Minibinder design review for a Bacillaceae glutaredoxin family protein

The target is a glutaredoxin family protein from Bacillaceae.

Target sequence: MLLLYTIEGCSQCHKVKGRLNSLSLPFIERNILKHKSLAAELQAINGEVVIPALRADNKIFTGCQLNKILKDENVHELHLYVDGC

Starting binder: SLKKFLKAIIEKEGEDGKVLREAMMLFAKENGDFLKSSRAINKMGQAAAAPTEKNFEEFLSLLSKDKQKAFRKALKEALKNHPEYADIAANQ

In silico complex, binder last:
């Protein structure tokens, strides 16, 4: 399962959503301004709030690592988290 | 001042932060071009996770005076749906 942590109005969040959709990678959007627990959850997992953040099970990708995992040569790793279950 | 306005809301709301997050959503809708900054986005998110005076001061320090004014407006708008804050809203 892929989770994407977002903020309203974030242009980088919009770009990542577009990329995931173009790759047919389903994800659940978690807008951290809509629920108090989501921002705290992200801070607990990542050690700080960085937006956007892509979570795949117990792994989290932000900043440079997020850009890397979304490249064509690496994106196959994300398909492992969405294979029908 | 904006800092005193925020302090009063933080003290009344405690760690819940609902009104502050509602204001952030309103602010983001009208100021999305400013929020293209990763630094500003991350500091706003930090203040949402832990709505403290320190975290809001760090967020506000990234805003121009015009954007701070816009955030004050967003706070006033969010408070309209929360009658328990009427006295704080009236002082602004």
């Amino acid at each position: 399962m892929l989770l994407l942590y977002t903020i309203e109005g974030c242009s980088q969040c919009h770009k990542v959503k577009g990329r995931l959709n173009s790759l047919s990678l389903p994800f659940i959007e978690r807008n951290i301004l809509k629920h108090k627990s989501l921002a705290a959850e992200l801070q607990a997992i990542n050690g700080e709030v960085v937006i956007p953040a892509l979570r795949a099970d117990n792994k989290i990708f932000t900043g440079c690592q997020l850009n890397k995992i979304l490249k064509d040569e690496n994106v196959h790793e994300l398909h492992l988290y969405v294979d029908g279950c | 001042s904006l800092k005193k306005f925020l302090k009063a809301i933080i003290e009344k709301e405690g760690e819940d932060g609902k009104v502050l997050r509602e204001a952030m959503m309103l602010f983001a809708k009208e100021n999305g071009d400013f929020l293209k900054s990763s630094r500003a986005i991350n500091k706003m998110g930090q203040a949402a996770a832990a709505p403290t005076e320190k975290n809001f001061e760090e967020f506000l320090s990234l805003l121009s005076k015009d954007k701070q004014k816009a955030f004050r407006k967003a706070l006033k708008e969010a408070l309209k749906n929360h009658p328990e804050y009427a006295d704080i809203a009236a002082n602004q």

All structures and outcomes here come from computational predictions of the interface, and none is measured.

The first mutant makes two replacements in the binder's helix 2, A28G and K29R. Ala28 rests against target Glu8, which Lys29 only grazes. The mutant is predicted to bind better and becomes the baseline. Arg29 forms a salt bridge with Glu8, while Gly28 lightly touches target Glu8 and Gly9. The charge pair probably helps, and glycine may make room for it.

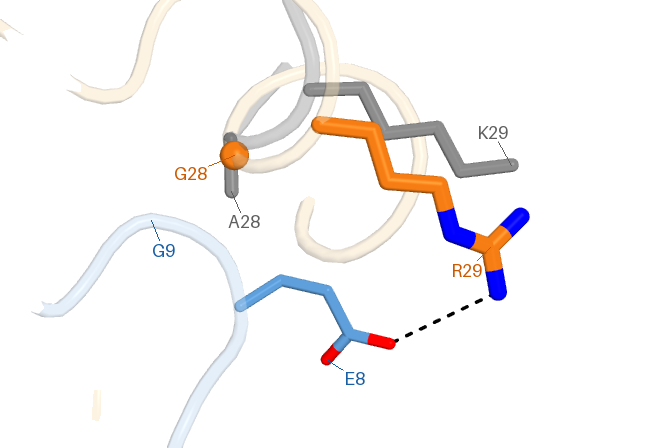
A28G and K29R beside target Glu8 and Gly9, with old side chains in gray, new ones in orange and target residues in blue. Only one of the repeated predictions is pictured each time, with dashes for its possible hydrogen bonds; some don't hold up in repeat predictions, and the text doesn't count them.

Next come M25E, G28N, N42Y and Q46L. Met25 lies against target Glu8, Leu33 and Lys34, and Asn42 contacts target Val50 and hydrogen bonds to the backbone of Ile51. Gly28 and Gln46 touch only lightly. The modelled interaction gets weaker. Glu25 pairs with target Lys34 but brings negative charge close to Glu8, and Tyr42 loses the backbone bond. These costs may outweigh Asn28's new bond to the Glu8 backbone.

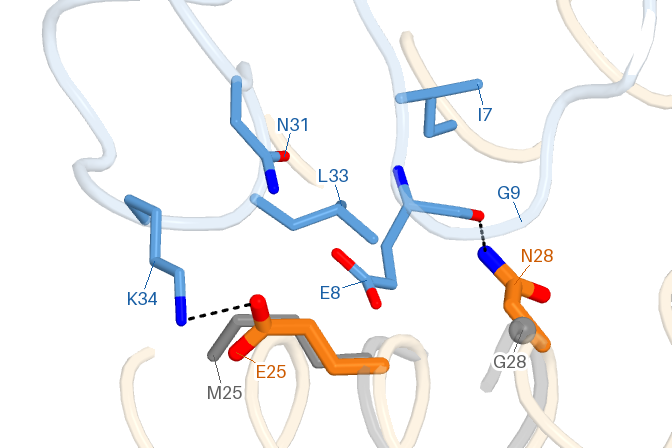
M25E and G28N near target Glu8, Leu33 and Lys34.

L35M changes a helix 3 residue that brushes target Ser11, and its companion A89L changes one with no lasting target contact. Predicted binding is about the same, so the baseline stays. Neither new side chain engages the target steadily, though binder Asp33 gains a hydrogen bond to Ser11.

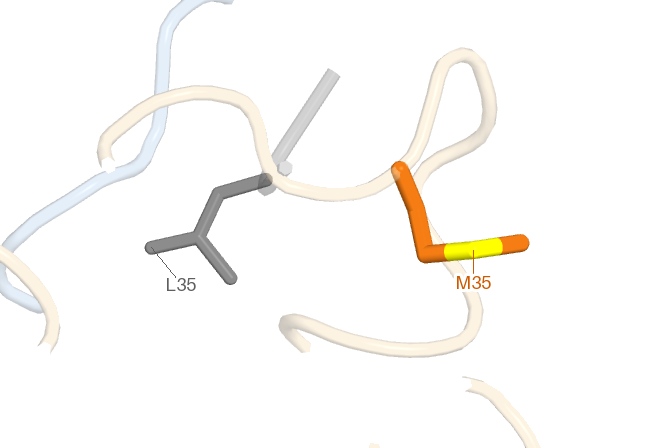
L35M, with the old binder overlaid on the new pose and no target residue near enough to draw.

M25K, M44Q, G45N and Q46Y alter Met25 and a stretch of helix 4. There, Met44 leans on target Ile7, Gly45 skims target Ile7, Ile32 and Val49, and Gln46 skims target Gln43 and Val49. This mutant is expected to be a much weaker binder. It has no reliable docked structure, but polar groups plausibly suit these largely hydrophobic contacts poorly.

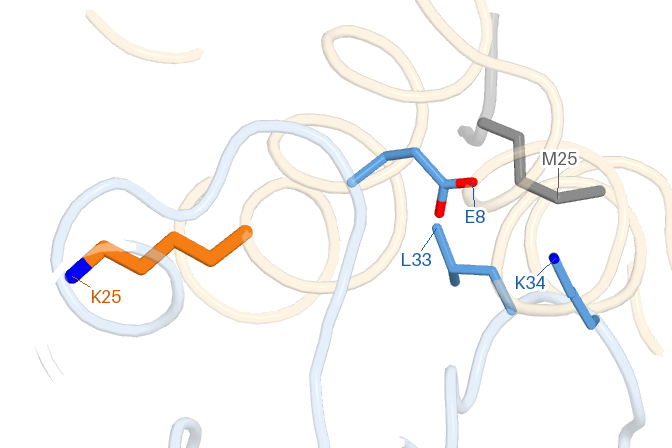
M25K near target Glu8, Leu33 and Lys34, overlaid on the earlier pose.

L35Q and Q46R replace two residues with marginal contacts, to target Ser11 and to target Gln43 and Val49 respectively. The mutant ranks level with the baseline and is not kept. Gln35 finds no steady partner and Arg46 only grazes Val49, suggesting that neither position contributes much at this stage.

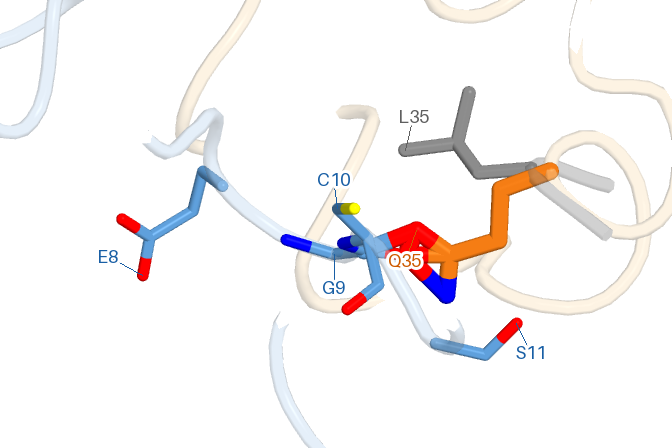
L35Q near target Glu8, Gly9, Cys10 and Ser11.

Another mutant combines L35M, I41A, G45A and K67E. In helix 4, Ile41 sits against target Ile7, Cys10 and Ile51. Leu35 and Gly45 have only their light contacts, and Lys67 has no steady one. The modelled interaction gets stronger, and all four replacements carry forward. Ala41 makes little contact, but Met35 now reaches target Ile7 and Gly9, Ala45 meets Ile7, and Gln46 settles against target Val49. Since L35M made no such contacts earlier, shrinking residue 41 may open space for it, though no replacement is isolated.

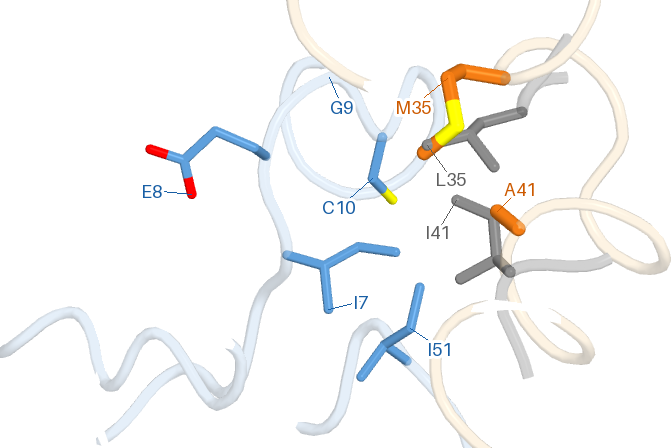
I41A and L35M around target Ile7, Gly9, Cys10 and Ile51.

E15Y and A41M follow. The backbone of loop residue Glu15 hydrogen bonds to target Lys36, and Ala41 lightly touches target Ile7 and Ile51. The pair is predicted to bind worse. Tyr15 keeps the bond and lies along Lys36, while Met41 contacts target Ile7 and Cys10. These added contacts do not explain the decline, though Met41 might compete with Met35 for space.

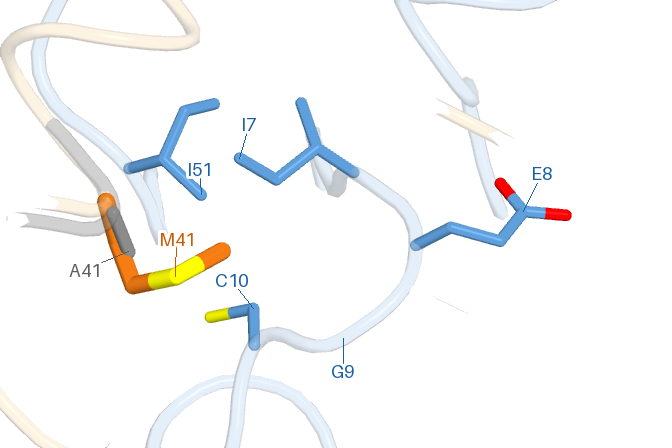
A41M beside target Ile7, Cys10 and Ile51.

K36Q, M44A, A45I and Q46M act on helices 3 and 4. Binder Lys36 grazes target Ser11, and Met44 now only grazes target Ile7 and Leu33. Ala45 rests on Ile7, while Gln46 lies against target Val49 and bonds to its backbone. The mutant ranks far lower, without a dependable pose. Methionine cannot make that side-chain hydrogen bond, and isoleucine may be too bulky at 45.

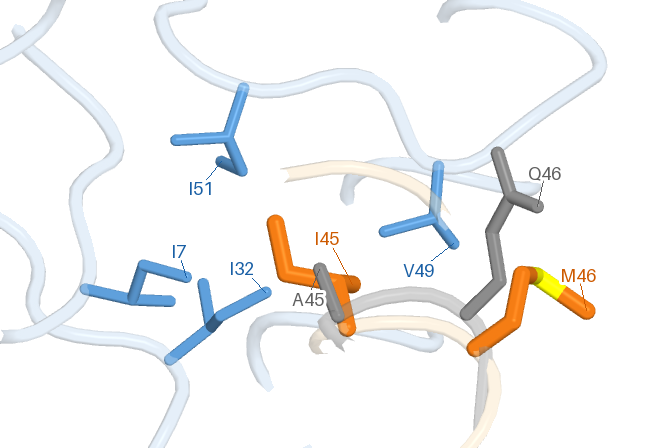
A45I and Q46M near target Ile7, Ile32, Val49 and Ile51.

D16Y, N42R, A45I and Q46L change Asp16, a loop residue just touching target Lys36, along with the helix 4 residues that meet target Ile7 and the stretch from Val49 to Ile51. Binding is predicted to be far weaker, and the placement is again uncertain. Likely causes are crowding at 45 and removal of both amides that bond to the target's backbone.

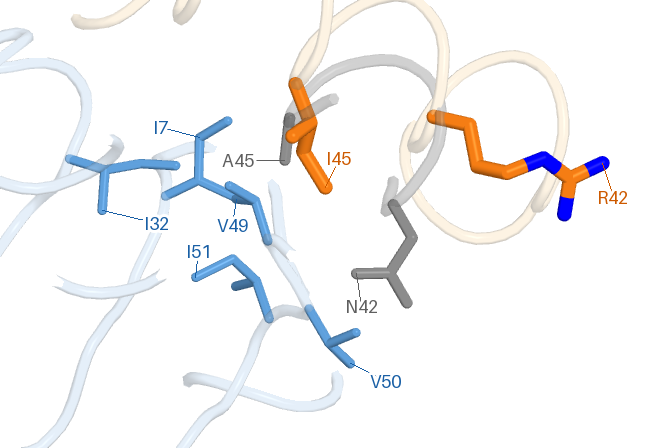
A45I and N42R near target Ile7, Val49, Val50 and Ile51.

The next replacements are R21Y, A41I, M44L and A49S. Arg21, in helix 2, bonds to the backbone of target Leu33 and lies against Leu33 and Lys36. Ala49 rests on target Val49, while Ala41 and Met44 touch lightly. The modelled interaction gets much weaker. Tyr21 retains only the Lys36 contact, and the backbone bonds involving Glu15 and Gln46 disappear. Ile41 and Leu44 add hydrophobic contact, but apparently too little to offset three lost hydrogen bonds.

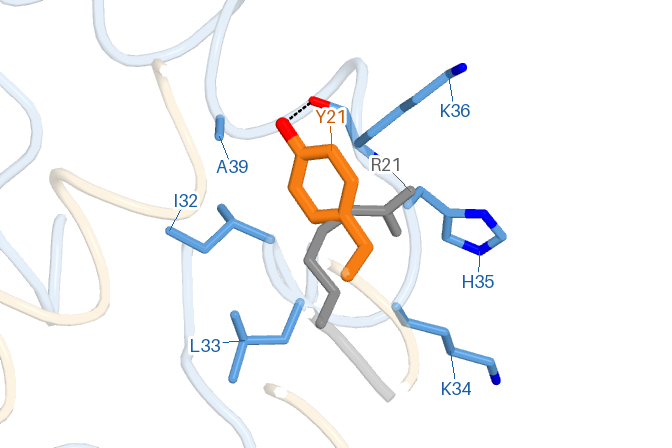
R21Y near target Leu33, Lys34, His35 and Lys36.

E15K, R21K, M24L and Q46N affect those same three hydrogen-bonding residues, plus Met24, which lies on target Leu33. The result is expected to be a far weaker binder. Leu24 keeps its contact, but Lys15 disengages, and Lys21 and Asn46 only graze the target. Even these conservative changes at 21 and 46 lose the bonds, which suggests that reach and geometry matter beyond charge or polarity.

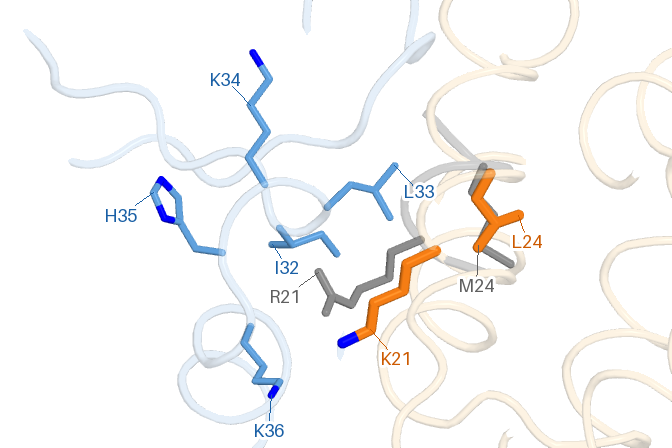
R21K and M24L near target Leu33, Lys34 and Lys36.

E15D, K36S and N55T involve Glu15, with its backbone bond to target Lys36; binder Lys36, which brushes target Ser11; and Asn55, which has no steady contact. This mutant is predicted to bind more tightly and becomes the baseline. Asp15 keeps the bond, and the other two positions engage no more than before, so the contacts leave the gain unexplained.

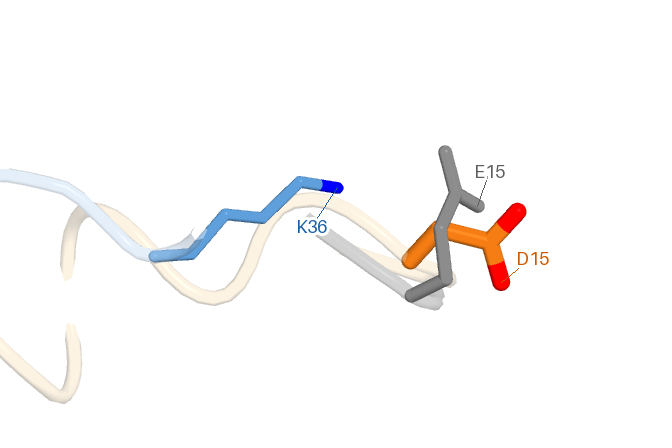
E15D beside target Lys36.

D16E, A41I, A45L and A48D enlarge four residues. Ala45 sits on target Ile7, while Asp16, Ala41 and Ala48 just reach target Lys36, the Ile7 and Ile51 pair, and Leu33 respectively. The mutant ranks much lower, and no trustworthy complex emerges. Extra bulk may hold helix 4 off the surface, and Asp48 would put a charge beside hydrophobic Leu33.

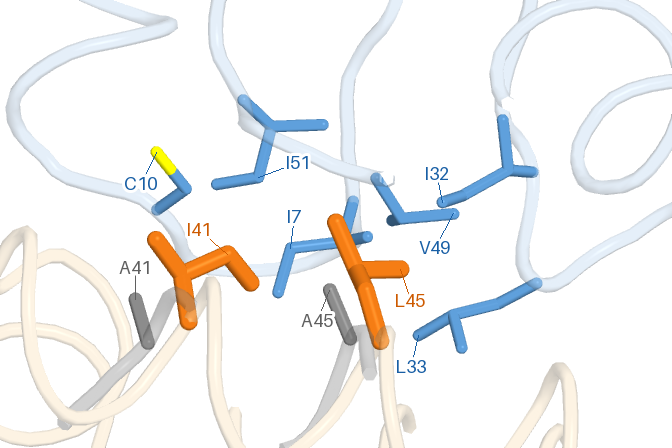
A45L and A41I near target Ile7, Cys10, Val49 and Ile51, overlaid on the earlier pose.

D16Q, A45G and Q46H revisit the contacts with target Lys36, Ile7 and Val49, in that order. This combination is predicted to bind far worse. Gln16 changes little, but Gly45 only skims the surface and His46 lacks the backbone bond. Met35 also leaves Ile7, and Ala49 moves from Val49 to target Ala39. The alanine and glutamine may together help seat helix 4.

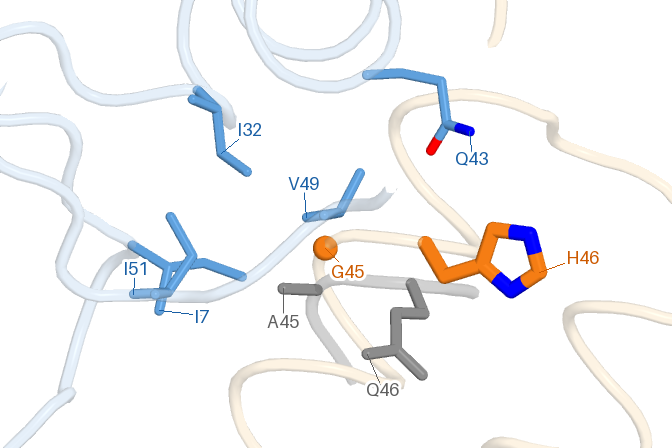
A45G and Q46H near target Ile7, Ile32, Gln43 and Val49.

G28L and A49L put leucines where Gly28 brushes target Glu8 and Gly9 and where Ala49 rests on target Val49. The modelled interaction weakens sharply. Leu28 contacts Glu8 while Arg29 loses its salt bridge, so the leucine may be blocking the arginine. Leu49 lies against target Ala39, Ala40 and Gln43 instead of Val49.

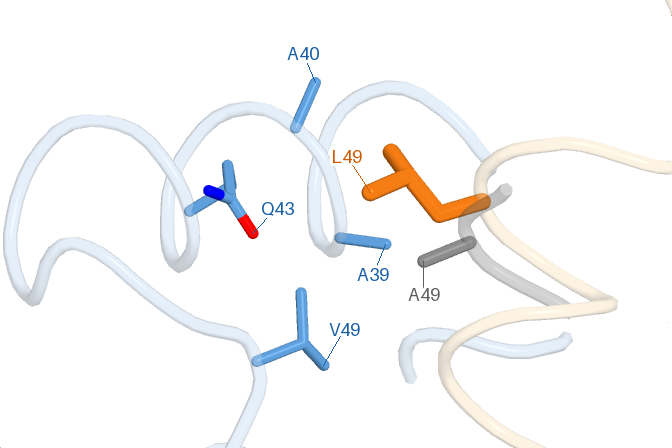
A49L among target Ala39, Ala40, Gln43 and Val49.

D15W, M24W, A41I and A45W replace residues facing target Lys36 (Asp15), Leu33 (Met24) and Ile7 (Ala41 and Ala45). This is expected to be a much weaker binder, and its docking is unresolved. Three tryptophans and an isoleucine probably exceed the available room.

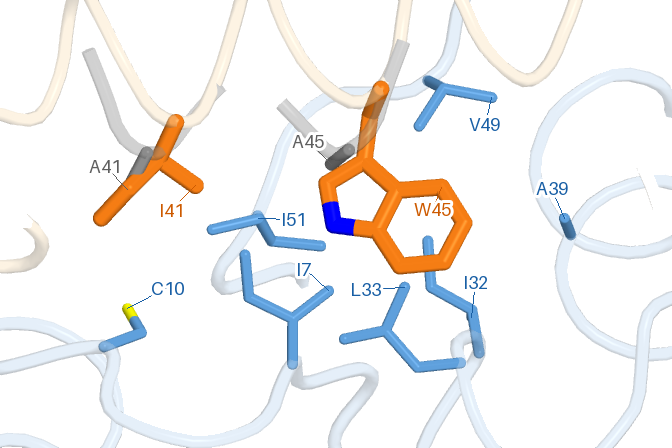
A45W and A41I near target Ile7, Ile32, Val49 and Ile51, overlaid on the earlier pose.

M44D and A45V change neighbors at target Ile7, which Met44 grazes, along with target Leu33, and Ala45 contacts fully. The mutant is predicted to bind far more weakly. Val45 reaches target Ile7, Val49 and Ile51, but the binder shifts, pulling Met35 off target Ile7 and Gly9 and Asn42 off target Val50. Valine may act as a wedge, or the charge at 44 may be poorly tolerated.

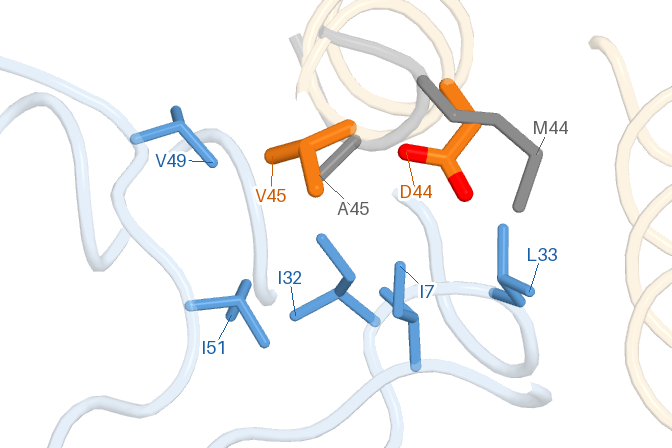
M44D and A45V near target Ile7, Leu33, Val49 and Ile51.

The best design is the baseline carrying E15D, A28G, K29R, L35M, K36S, I41A, G45A, N55T and K67E. It is predicted to bind far better than the starting binder, with a confidently modelled interface.

Final binder: SLKKFLKAIIEKEGDDGKVLREAMMLFGRENGDFMSSSRAANKMAQAAAAPTEKTFEEFLSLLSKDEQKAFRKALKEALKNHPEYADIAANQ

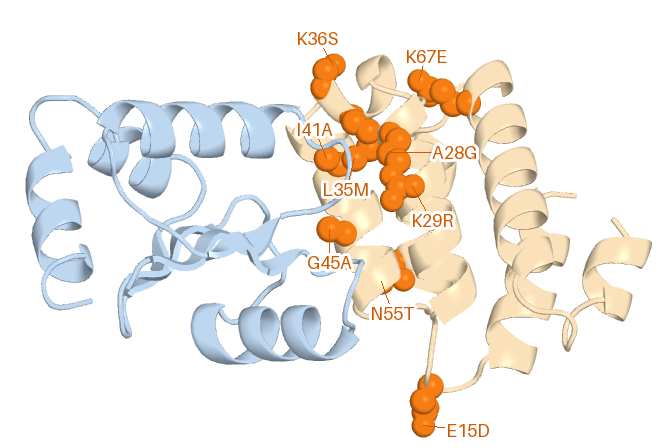
The final complex, with the target in pale blue, the binder in pale orange and side chains that differ from the start as orange spheres.

The predictions favor a close hydrophobic fit held by hydrogen bonds. Binder Met35 and Ala45 cover target Ile7, Met24 and Met25 cover target Leu33, and Ala49 meets target Val49. Arg21, Asn42 and Gln46 bond to the target backbone at Leu33, Ile51 and Val49 respectively. Arg29 pairs with target Glu8, and the backbone of Asp15 bonds to target Lys36.

They also favor small side chains: glycine at binder position 28 and alanine at 41, 45 and 49. Every mutant that enlarges 45 beyond alanine ranks far lower, although always alongside other replacements. With that same caveat, the features to avoid are bulk at these four positions, negative charge near target Glu8, polar groups at binder position 44, and replacements that give up the backbone hydrogen bonds.